The target is a flavodoxin-like domain-containing protein from Methanomassiliicoccales, possibly represented by a single domain.

Target sequence: MKVLVAFGTKYGSTVKVADAIATEMRDAGHEVDVVDLRERIPVEMDRYDLVVVGSPVFIGKWTKPSQEFLRRNAQALAERRVAMFVCCSDILFEEKVEAARRMYLDDVATSYGLAPMAMGMFGGEVDFNKYGMFTRFLLSKVGAREALEERGMEVSRPYDFHDWGHIRNWARELA

Starting binder sequence: GKYKFSPELKKKFKKLIDQLEDLDDEYDELKEKTDLTEEELLDIIMDEFKERVKEESPNSKEMFESLKKYILQNFTKAFQ

Co-folded model of the target and the binder:
């Protein structure tokens, strides 16, 4: 197959997930292009048999470039095979997974008229030091810092909660 | 989540949240071009953010308080 892996990212951790998916699919014998949607380069959709599109979830939403990609290419995506993924912390809590799937994957797919053949929910990385100064100020003002500290997280250090086995298995099943 | 928000309200919140990167850039630009303290800069940018909230609702004070609840609820879920 000719595969596109298109991804949004805000702070860079989703790049690692996109790269892992692409590696697994290339190892299965597929031709894979990887596109960082921040670059806003037009994509020739008719070249691809499968489009894998994903984004981190930041404060309840996909990144702006990834939403723009879905909006601009909705018709072309609806005419071919699509797999969708998100990176979010909701996977750490079993009771939250179903609601997150509906909100971040099902509802997003429906809003763009897509029927993905597969949906993935993956972990990611949290690093407060990568946020801009005003965003950090606003999050502190709303009480986000205190809420994380109550959960035992140190806001000064990154937290990595990827399950690379899960991610690679999911990608292998697409091949 | 503890709070429920209408689809129309969520759309406005997401629009405002999309602007945080622009406001971070503006903070950095002002810091580079002026001798203002971090506190003074944050006050300026917060005032700008409040004006953007006012553009989304005639009752900007209630809108801002609701936005704070939305951010906290979604942020702690996304990072828990």
């Amino acid at each position: 197959m000719k595969v596109l892996v298109a991804f949004g990212t805000k702070y860079g951790s989703t790049v690692k997930v996109a790269d892992a998916i692409a590696t697994e699919m290339r190892d299965a014998g597929h031709e894979v292009d990887v596109v960082d949607l921040r670059e806003r380069i037009p994509v020739e959709m008719d070249r691809y048999d499968l489009v894998v599109v994903g984004s981190p979830v930041f404060i309840g939403k996909w990144t702006k470039p990834s939403q723009e990609f879905l909006r601009r290419n909705a018709q072309a995506l609806a005419e071919r095979r699509v797999a969708m993924f998100v990176c979010c912390s909701d996977i750490l809590f079993e009771e939250k997974v179903e609601a997150a799937r509906r909100m971040y994957l099902d509802d997003v797919a429906t809003s763009y008229g897509l029927a993905p053949m597969a949906m993935g929910m993956f972990g990611g990385e949290v690093d407060f030091n990568k946020y801009g100064m005003f965003t950090r100020f606003l999050l502190s003002k709303v009480g986000a810092r205190e809420a994380l500290e109550e959960r035992g997280m140190e806001v000064s250090r990154p937290y990595d909660f990827h399950d690379w086995g899960h991610i690679r298995n999911w990608a292998r099943e697409l091949a | 989540g503890k709070y429920k928000f209408s689809p129309e309200l969520k759309k406005k919140f997401k629009k405002l949240i999309d602007q945080l990167e622009d406001l971070d850039d503006e903070y950095d630009e002002l810091k580079e071009k002026t001798d203002l303290t971090e506190e003074e800069l944050l006050d300026i940018i917060m005032d700008e953010f409040k004006e953007r909230v006012k553009e989304e609702s005639p009752n900007s004070k209630e809108m801002f308080e609701s936005l704070k609840k939305y951010i906290l609820q979604n942020f702690t879920k996304a990072f828990q």

All structures are computed models of the binder with its target, and all outcomes are predictions from them, not measurements.

The first variant substitutes F to V at binder position 75, in helix 3, and the modelled interaction stays about the same. Valine keeps the phenylalanine's contacts with target A144 and L148 but no longer reaches F128, Y131 or L139. A new salt bridge between binder K77 and target D90 may offset the lost packing. The starting design remains the current lead.

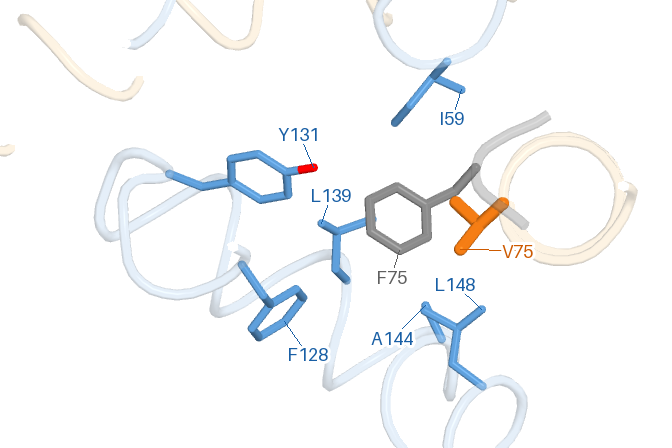
F to V at position 75 near target F128, Y131, L139, A144 and L148, with the old side chain gray, the new one orange and target residues blue. Only one of the repeated predictions is pictured each time, with dashes for its possible hydrogen bonds; some don't hold up in repeat predictions, and the text doesn't count them.

Substituting F to H at position 79, in the binder's terminal loop, also makes little difference to the predicted interaction. Histidine still lies against target V126 and L148 and additionally touches M153, suggesting that a more polar ring can do the same job. The substitution is not kept.

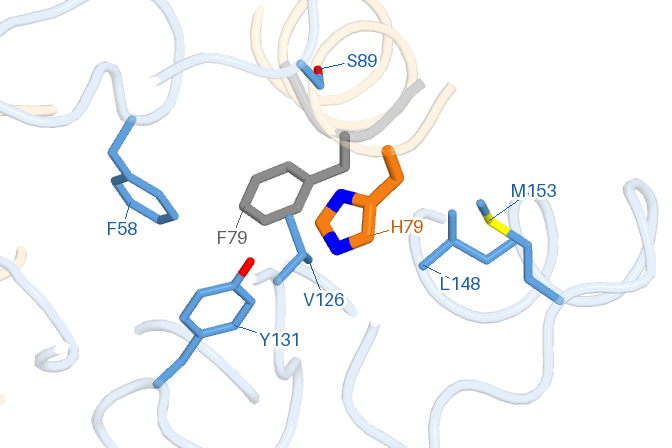
F to H at position 79, near target V126, L148 and M153.

With Q to N at position 80, the binder's last residue, the modelled interaction is essentially unchanged. Glutamine rests against target F93 and R151, whereas the shorter asparagine hydrogen bonds to R151. The exchange appears even, and glutamine stays.

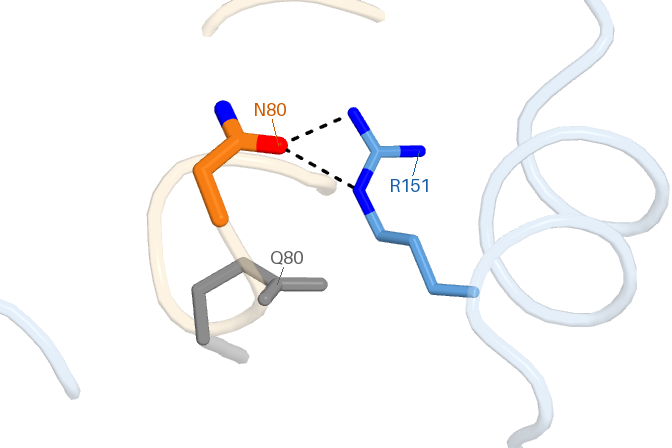
Q to N at position 80 beside target R151, with the old binder overlaid on the new pose.

Y to W at position 27, in helix 1, makes the modelled interaction much weaker. The tyrosine lies against target M133, a flexible, sulfur-bearing partner well suited to an aromatic ring. The variant cannot be placed reliably on the target, so poor accommodation of the larger indole is only a possible explanation.

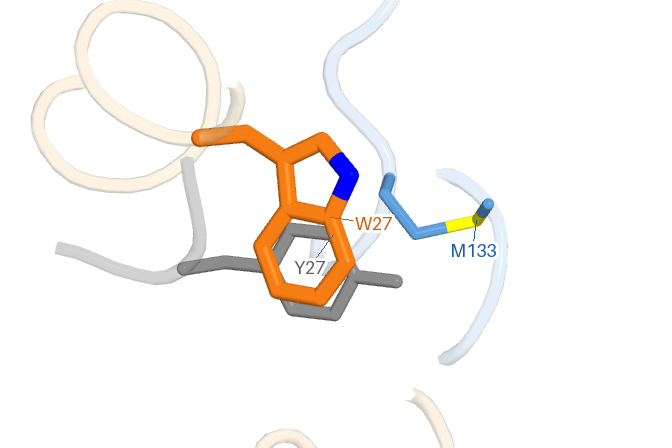
Y to W at position 27 beside target M133, with the variant overlaid on the earlier pose.

The next variant combines I to W at position 17, in helix 1, with F to W at position 49, in helix 2. The predicted interaction weakens. Binder W17 keeps target I59 and adds L139, while binder W49 retains F134 and L138. However, binder K14, I71 and Q80 lose contact with target K61, I59 and R151, respectively. The added bulk may disturb neighboring packing, though neither tryptophan can be blamed individually.

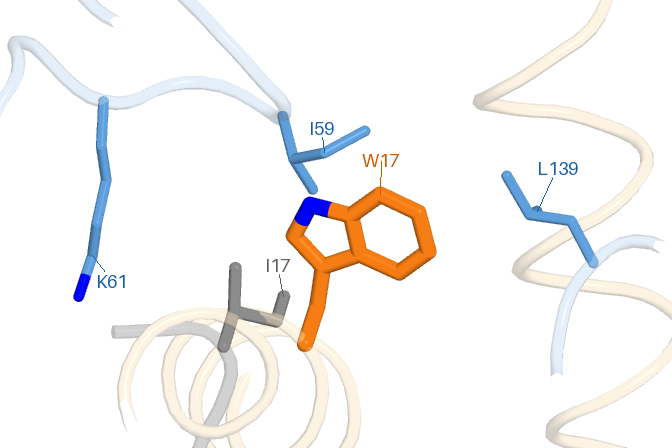
I to W at position 17, near target I59, K61 and L139.

Pairing D to N at position 18, in helix 1, with Y to V at position 70, in helix 3, weakens the modelled interaction sharply. In the current lead, D18 forms a salt bridge with target K61, and Y70 only grazes target I59. Removing the negative charge is a plausible cause, but the variant has no dependable pose and the substitutions are not tested separately.

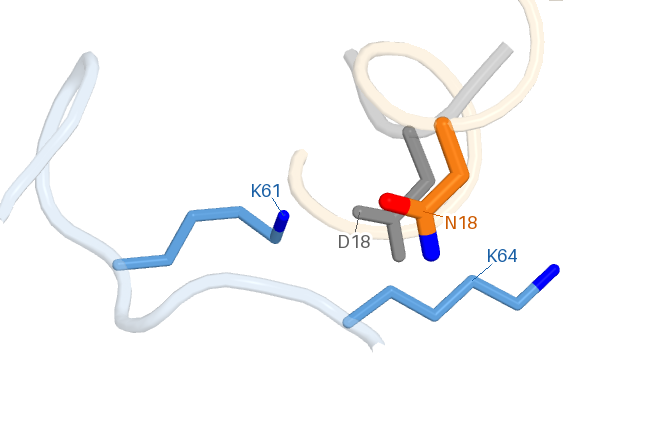
D to N at position 18 near target K61 and K64, with the variant overlaid on the earlier pose.

N to E at position 74 and F to Y at position 75, both in helix 3, together make the modelled interaction stronger. Glutamate contacts target I59, as asparagine did. Tyrosine keeps target Y131, L139 and A144 but gives up F128 and L148. Elsewhere, binder L72 reaches target V142, binder F79 meets Y159, and binder Q80 trades R151 for a hydrogen bond to K96. The gain may come from this wider resettling and cannot be assigned to either substitution. Both carry forward into the current lead.

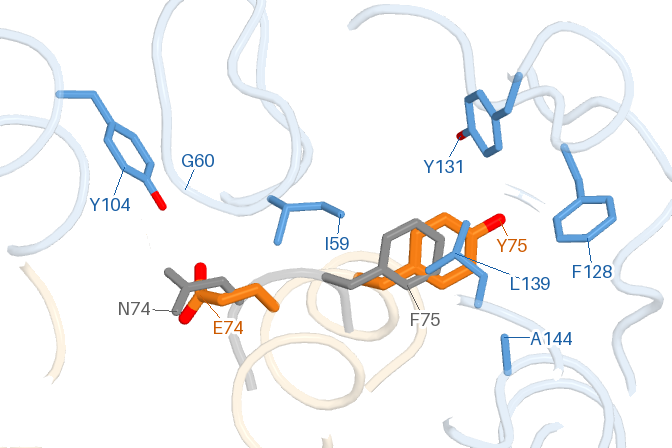
N to E at position 74 and F to Y at position 75, near target I59, G60, Y131, L139 and A144.

Q to N at position 80, now on this new background, leaves the predicted interaction about where it was. The hydrogen bond to target K96 gives way to packing against F93. The terminal residue seems able to use either amide, and the current lead retains glutamine.

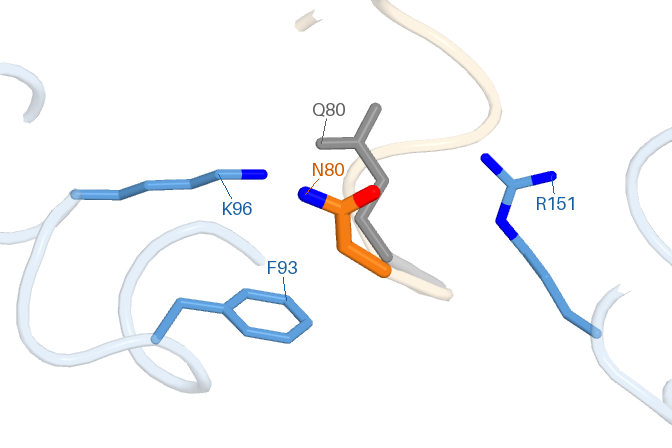
Q to N at position 80, near target F93, K96 and R151.

The modelled interaction strengthens with L to A at position 23, in helix 1. Alanine touches target F134 just as leucine did, and binder E74 gains a contact with target G60. A methyl group may let the helix sit more comfortably against the F134 ring, although the contacts alone do not establish this. The variant becomes the current lead.

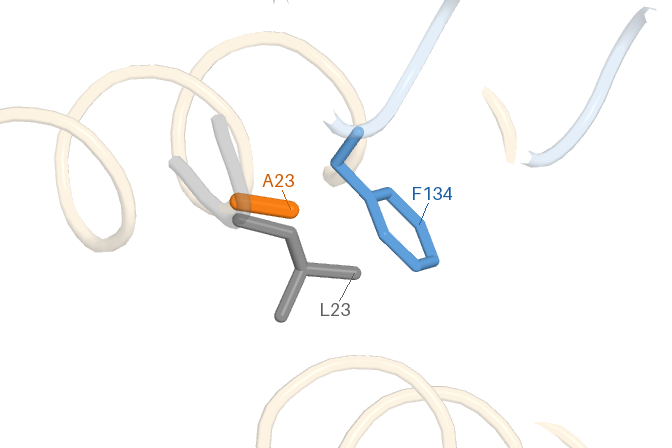
L to A at position 23, beside target F134.

Y to N at position 27, in helix 1, combined with L to M at position 42, in helix 2, gives a far weaker predicted interaction. The original residues cover a hydrophobic stretch of the target, Y27 on M133 and L42 on F134 and F137. Small, polar asparagine would likely cover it poorly, but the more flexible methionine could also contribute, and no reliable pose emerges to distinguish them.

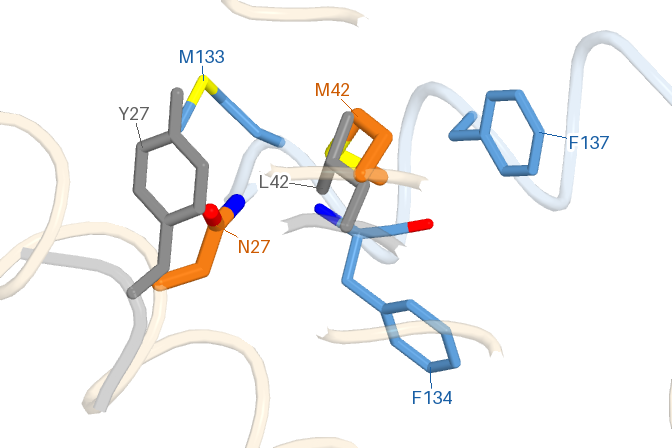
Y to N at position 27 and L to M at position 42, near target M133, F134 and F137.

When the substitution is E to W at position 74, the modelled interaction gets much weaker. Tryptophan stays on target I59 and exchanges G60 for F58. Meanwhile, binder I17 loses target K61, binder I71 loses I59, and the salt bridge from binder E21 to target K10 disappears. The large ring probably crowds this target loop and unsettles contacts from both helices 1 and 3.

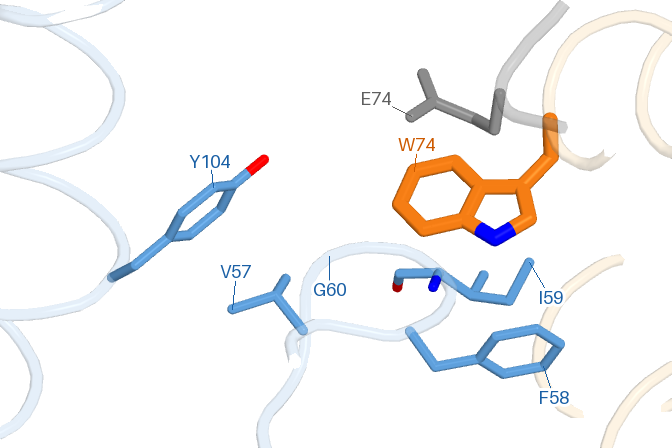
E to W at position 74, near target F58, I59 and G60.

A variant carrying E to T at position 21, in helix 1, and F to A at position 49, in helix 2, is predicted to interact far more weakly. Threonine lacks the charge that pairs with target K10, and alanine lacks the ring that covers target F134 and L138. Either loss could matter, and the variant's placement is too uncertain to say more.

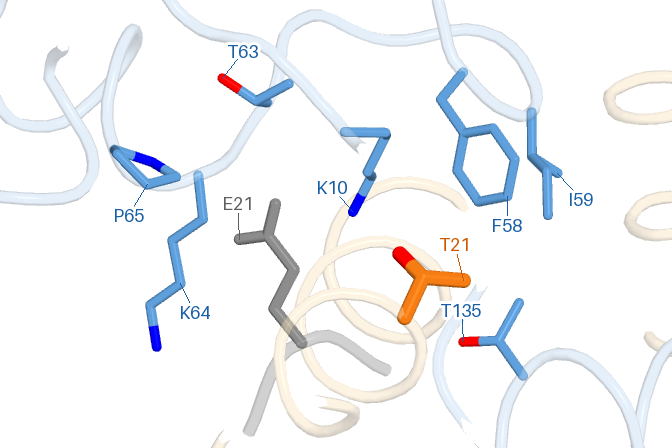
E to T at position 21 near target K10, T63 and K64, with the variant overlaid on the earlier pose.

D to W at position 22, in helix 1, greatly weakens the modelled interaction. The aspartate forms a salt bridge with target K64, which the bulky, uncharged tryptophan cannot reproduce. Without a trustworthy pose, the effects of lost charge and added size cannot be separated.

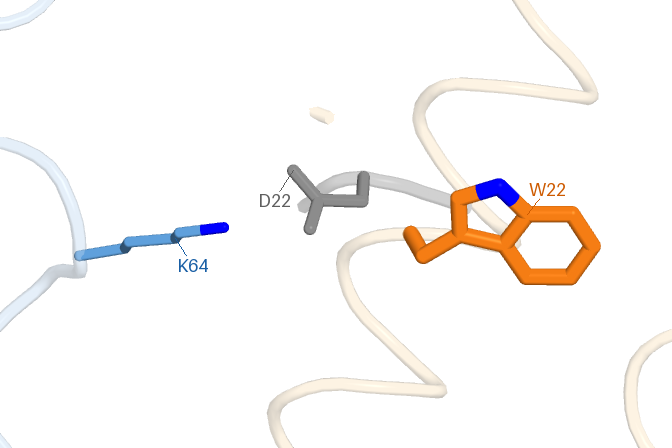
D to W at position 22 beside target K64, with the variant overlaid on the earlier pose.

K to R at position 77, in the terminal loop, makes the modelled interaction much stronger. Lysine's salt bridge with target D90 is replaced by arginine packing against M103, and binder Y75 gains target F58, I59 and L148. Arginine's longer reach and flat guanidinium group may seat the loop and the end of helix 3 better. The gain comes despite binder F79 leaving target V126 and binder D22 losing its bridge to K64, so that bridge appears dispensable here. This variant becomes the current lead.

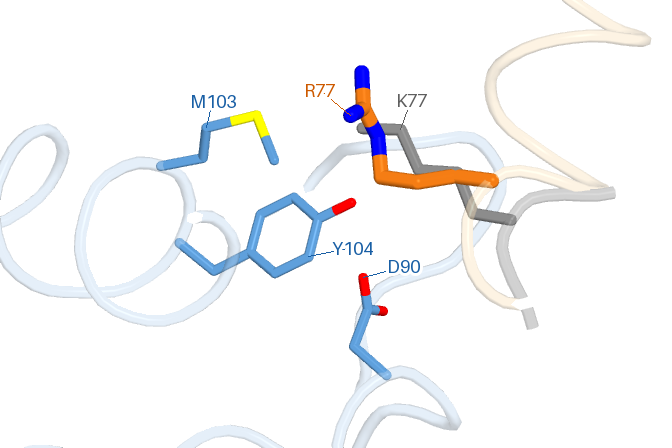
K to R at position 77 near target D90, M103 and Y104, with the old binder overlaid on the new pose.

With F to V at position 49, the predicted interaction gets weaker. Valine touches target F134 but falls short of L138, and binder M46 loses target K141. Binder E21 switches its salt bridge from target K10 to K61, and binder D18 gains a hydrogen bond to Q67. These polar contacts apparently do not make up for the reduced hydrophobic cover.

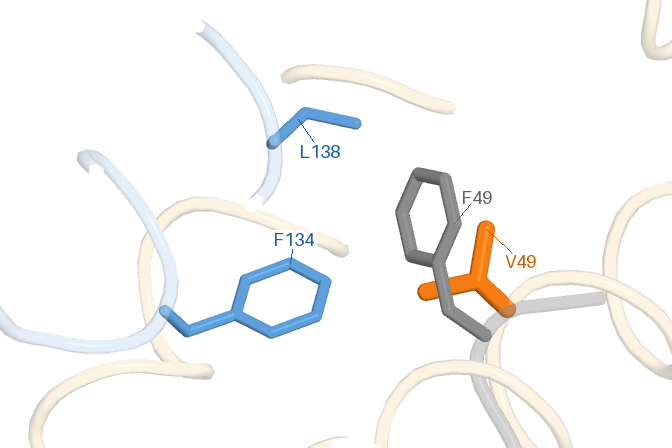
F to V at position 49, near target F134 and L138.

Substituting F to R at position 79 leaves the modelled interaction far weaker. In the current lead, the phenylalanine nestles among target S89, F93, L148, R151 and M153, with a backbone hydrogen bond to R151. Arginine instead contacts target Y159, and the pose shifts, separating binder I17, M46 and I71 from target K61, K141 and I59, respectively. Given the earlier tolerance of histidine, this site seems to prefer a ring to a long, positively charged chain.

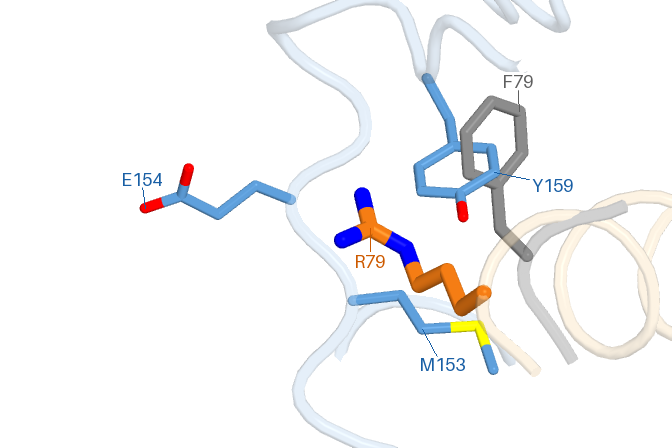
F to R at position 79 near target M153, E154 and Y159, with the old binder overlaid on the new pose.

I to F at position 17 produces a much weaker modelled interaction. Phenylalanine keeps target I59 but exchanges K61 for F58, while binder I71 and Y75 lose target I59 and F58, respectively. Binder R77 also ends up near the like-charged target K96. As in the variant containing tryptophan here, an aromatic ring seems to displace neighboring contacts around target I59.

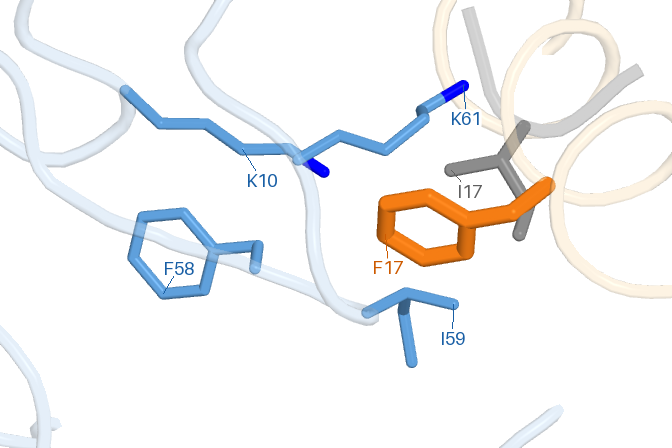
I to F at position 17, near target F58, I59 and K61.

The best design overall carries L to A at position 23, N to E at position 74, F to Y at position 75 and K to R at position 77. Its modelled interaction is much stronger than that of the starting binder, and its interface is predicted with confidence.

Final binder sequence: GKYKFSPELKKKFKKLIDQLEDADDEYDELKEKTDLTEEELLDIIMDEFKERVKEESPNSKEMFESLKKYILQEYTRAFQ

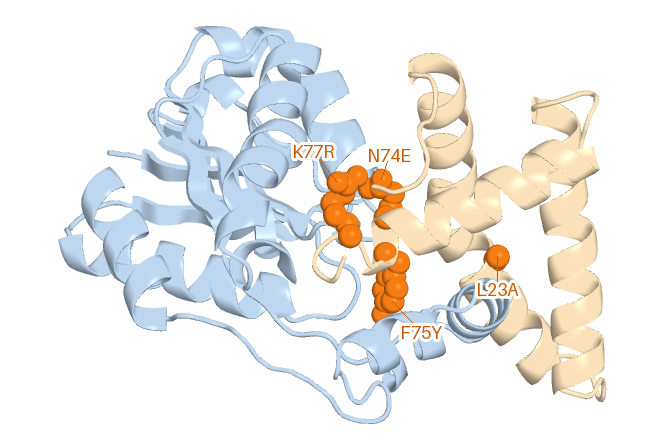
The final complex, with the target pale blue, the binder pale orange and the side chains that differ from the start as orange spheres.

The predictions favor a binder that covers the target's hydrophobic M133, F134, F137 and L138 with side chains of well-matched size: tyrosine at position 27, phenylalanine at 49 and only alanine at 23. Binder L42, I45 and M46 complete this patch, and D24 hydrogen bonds to the backbone of target F134 and T135, although these residues are not tested individually. Around target I59, the models favor isoleucine at binder position 17 and the pairing of E74 with Y75, whose side chain hydrogen bonds to target Y131. In the terminal loop, they favor arginine at 77 against target M103 and a ring at 79 near L148 and M153, while 80 accepts either amide. Acidic residues at binder positions 18 and 21, facing target K61 and K10, appear worth keeping, though the evidence comes only from paired substitutions. The predictions argue against aromatic bulk at 17, tryptophan at 22, 27 or 74, a small side chain at 49, and arginine at 79.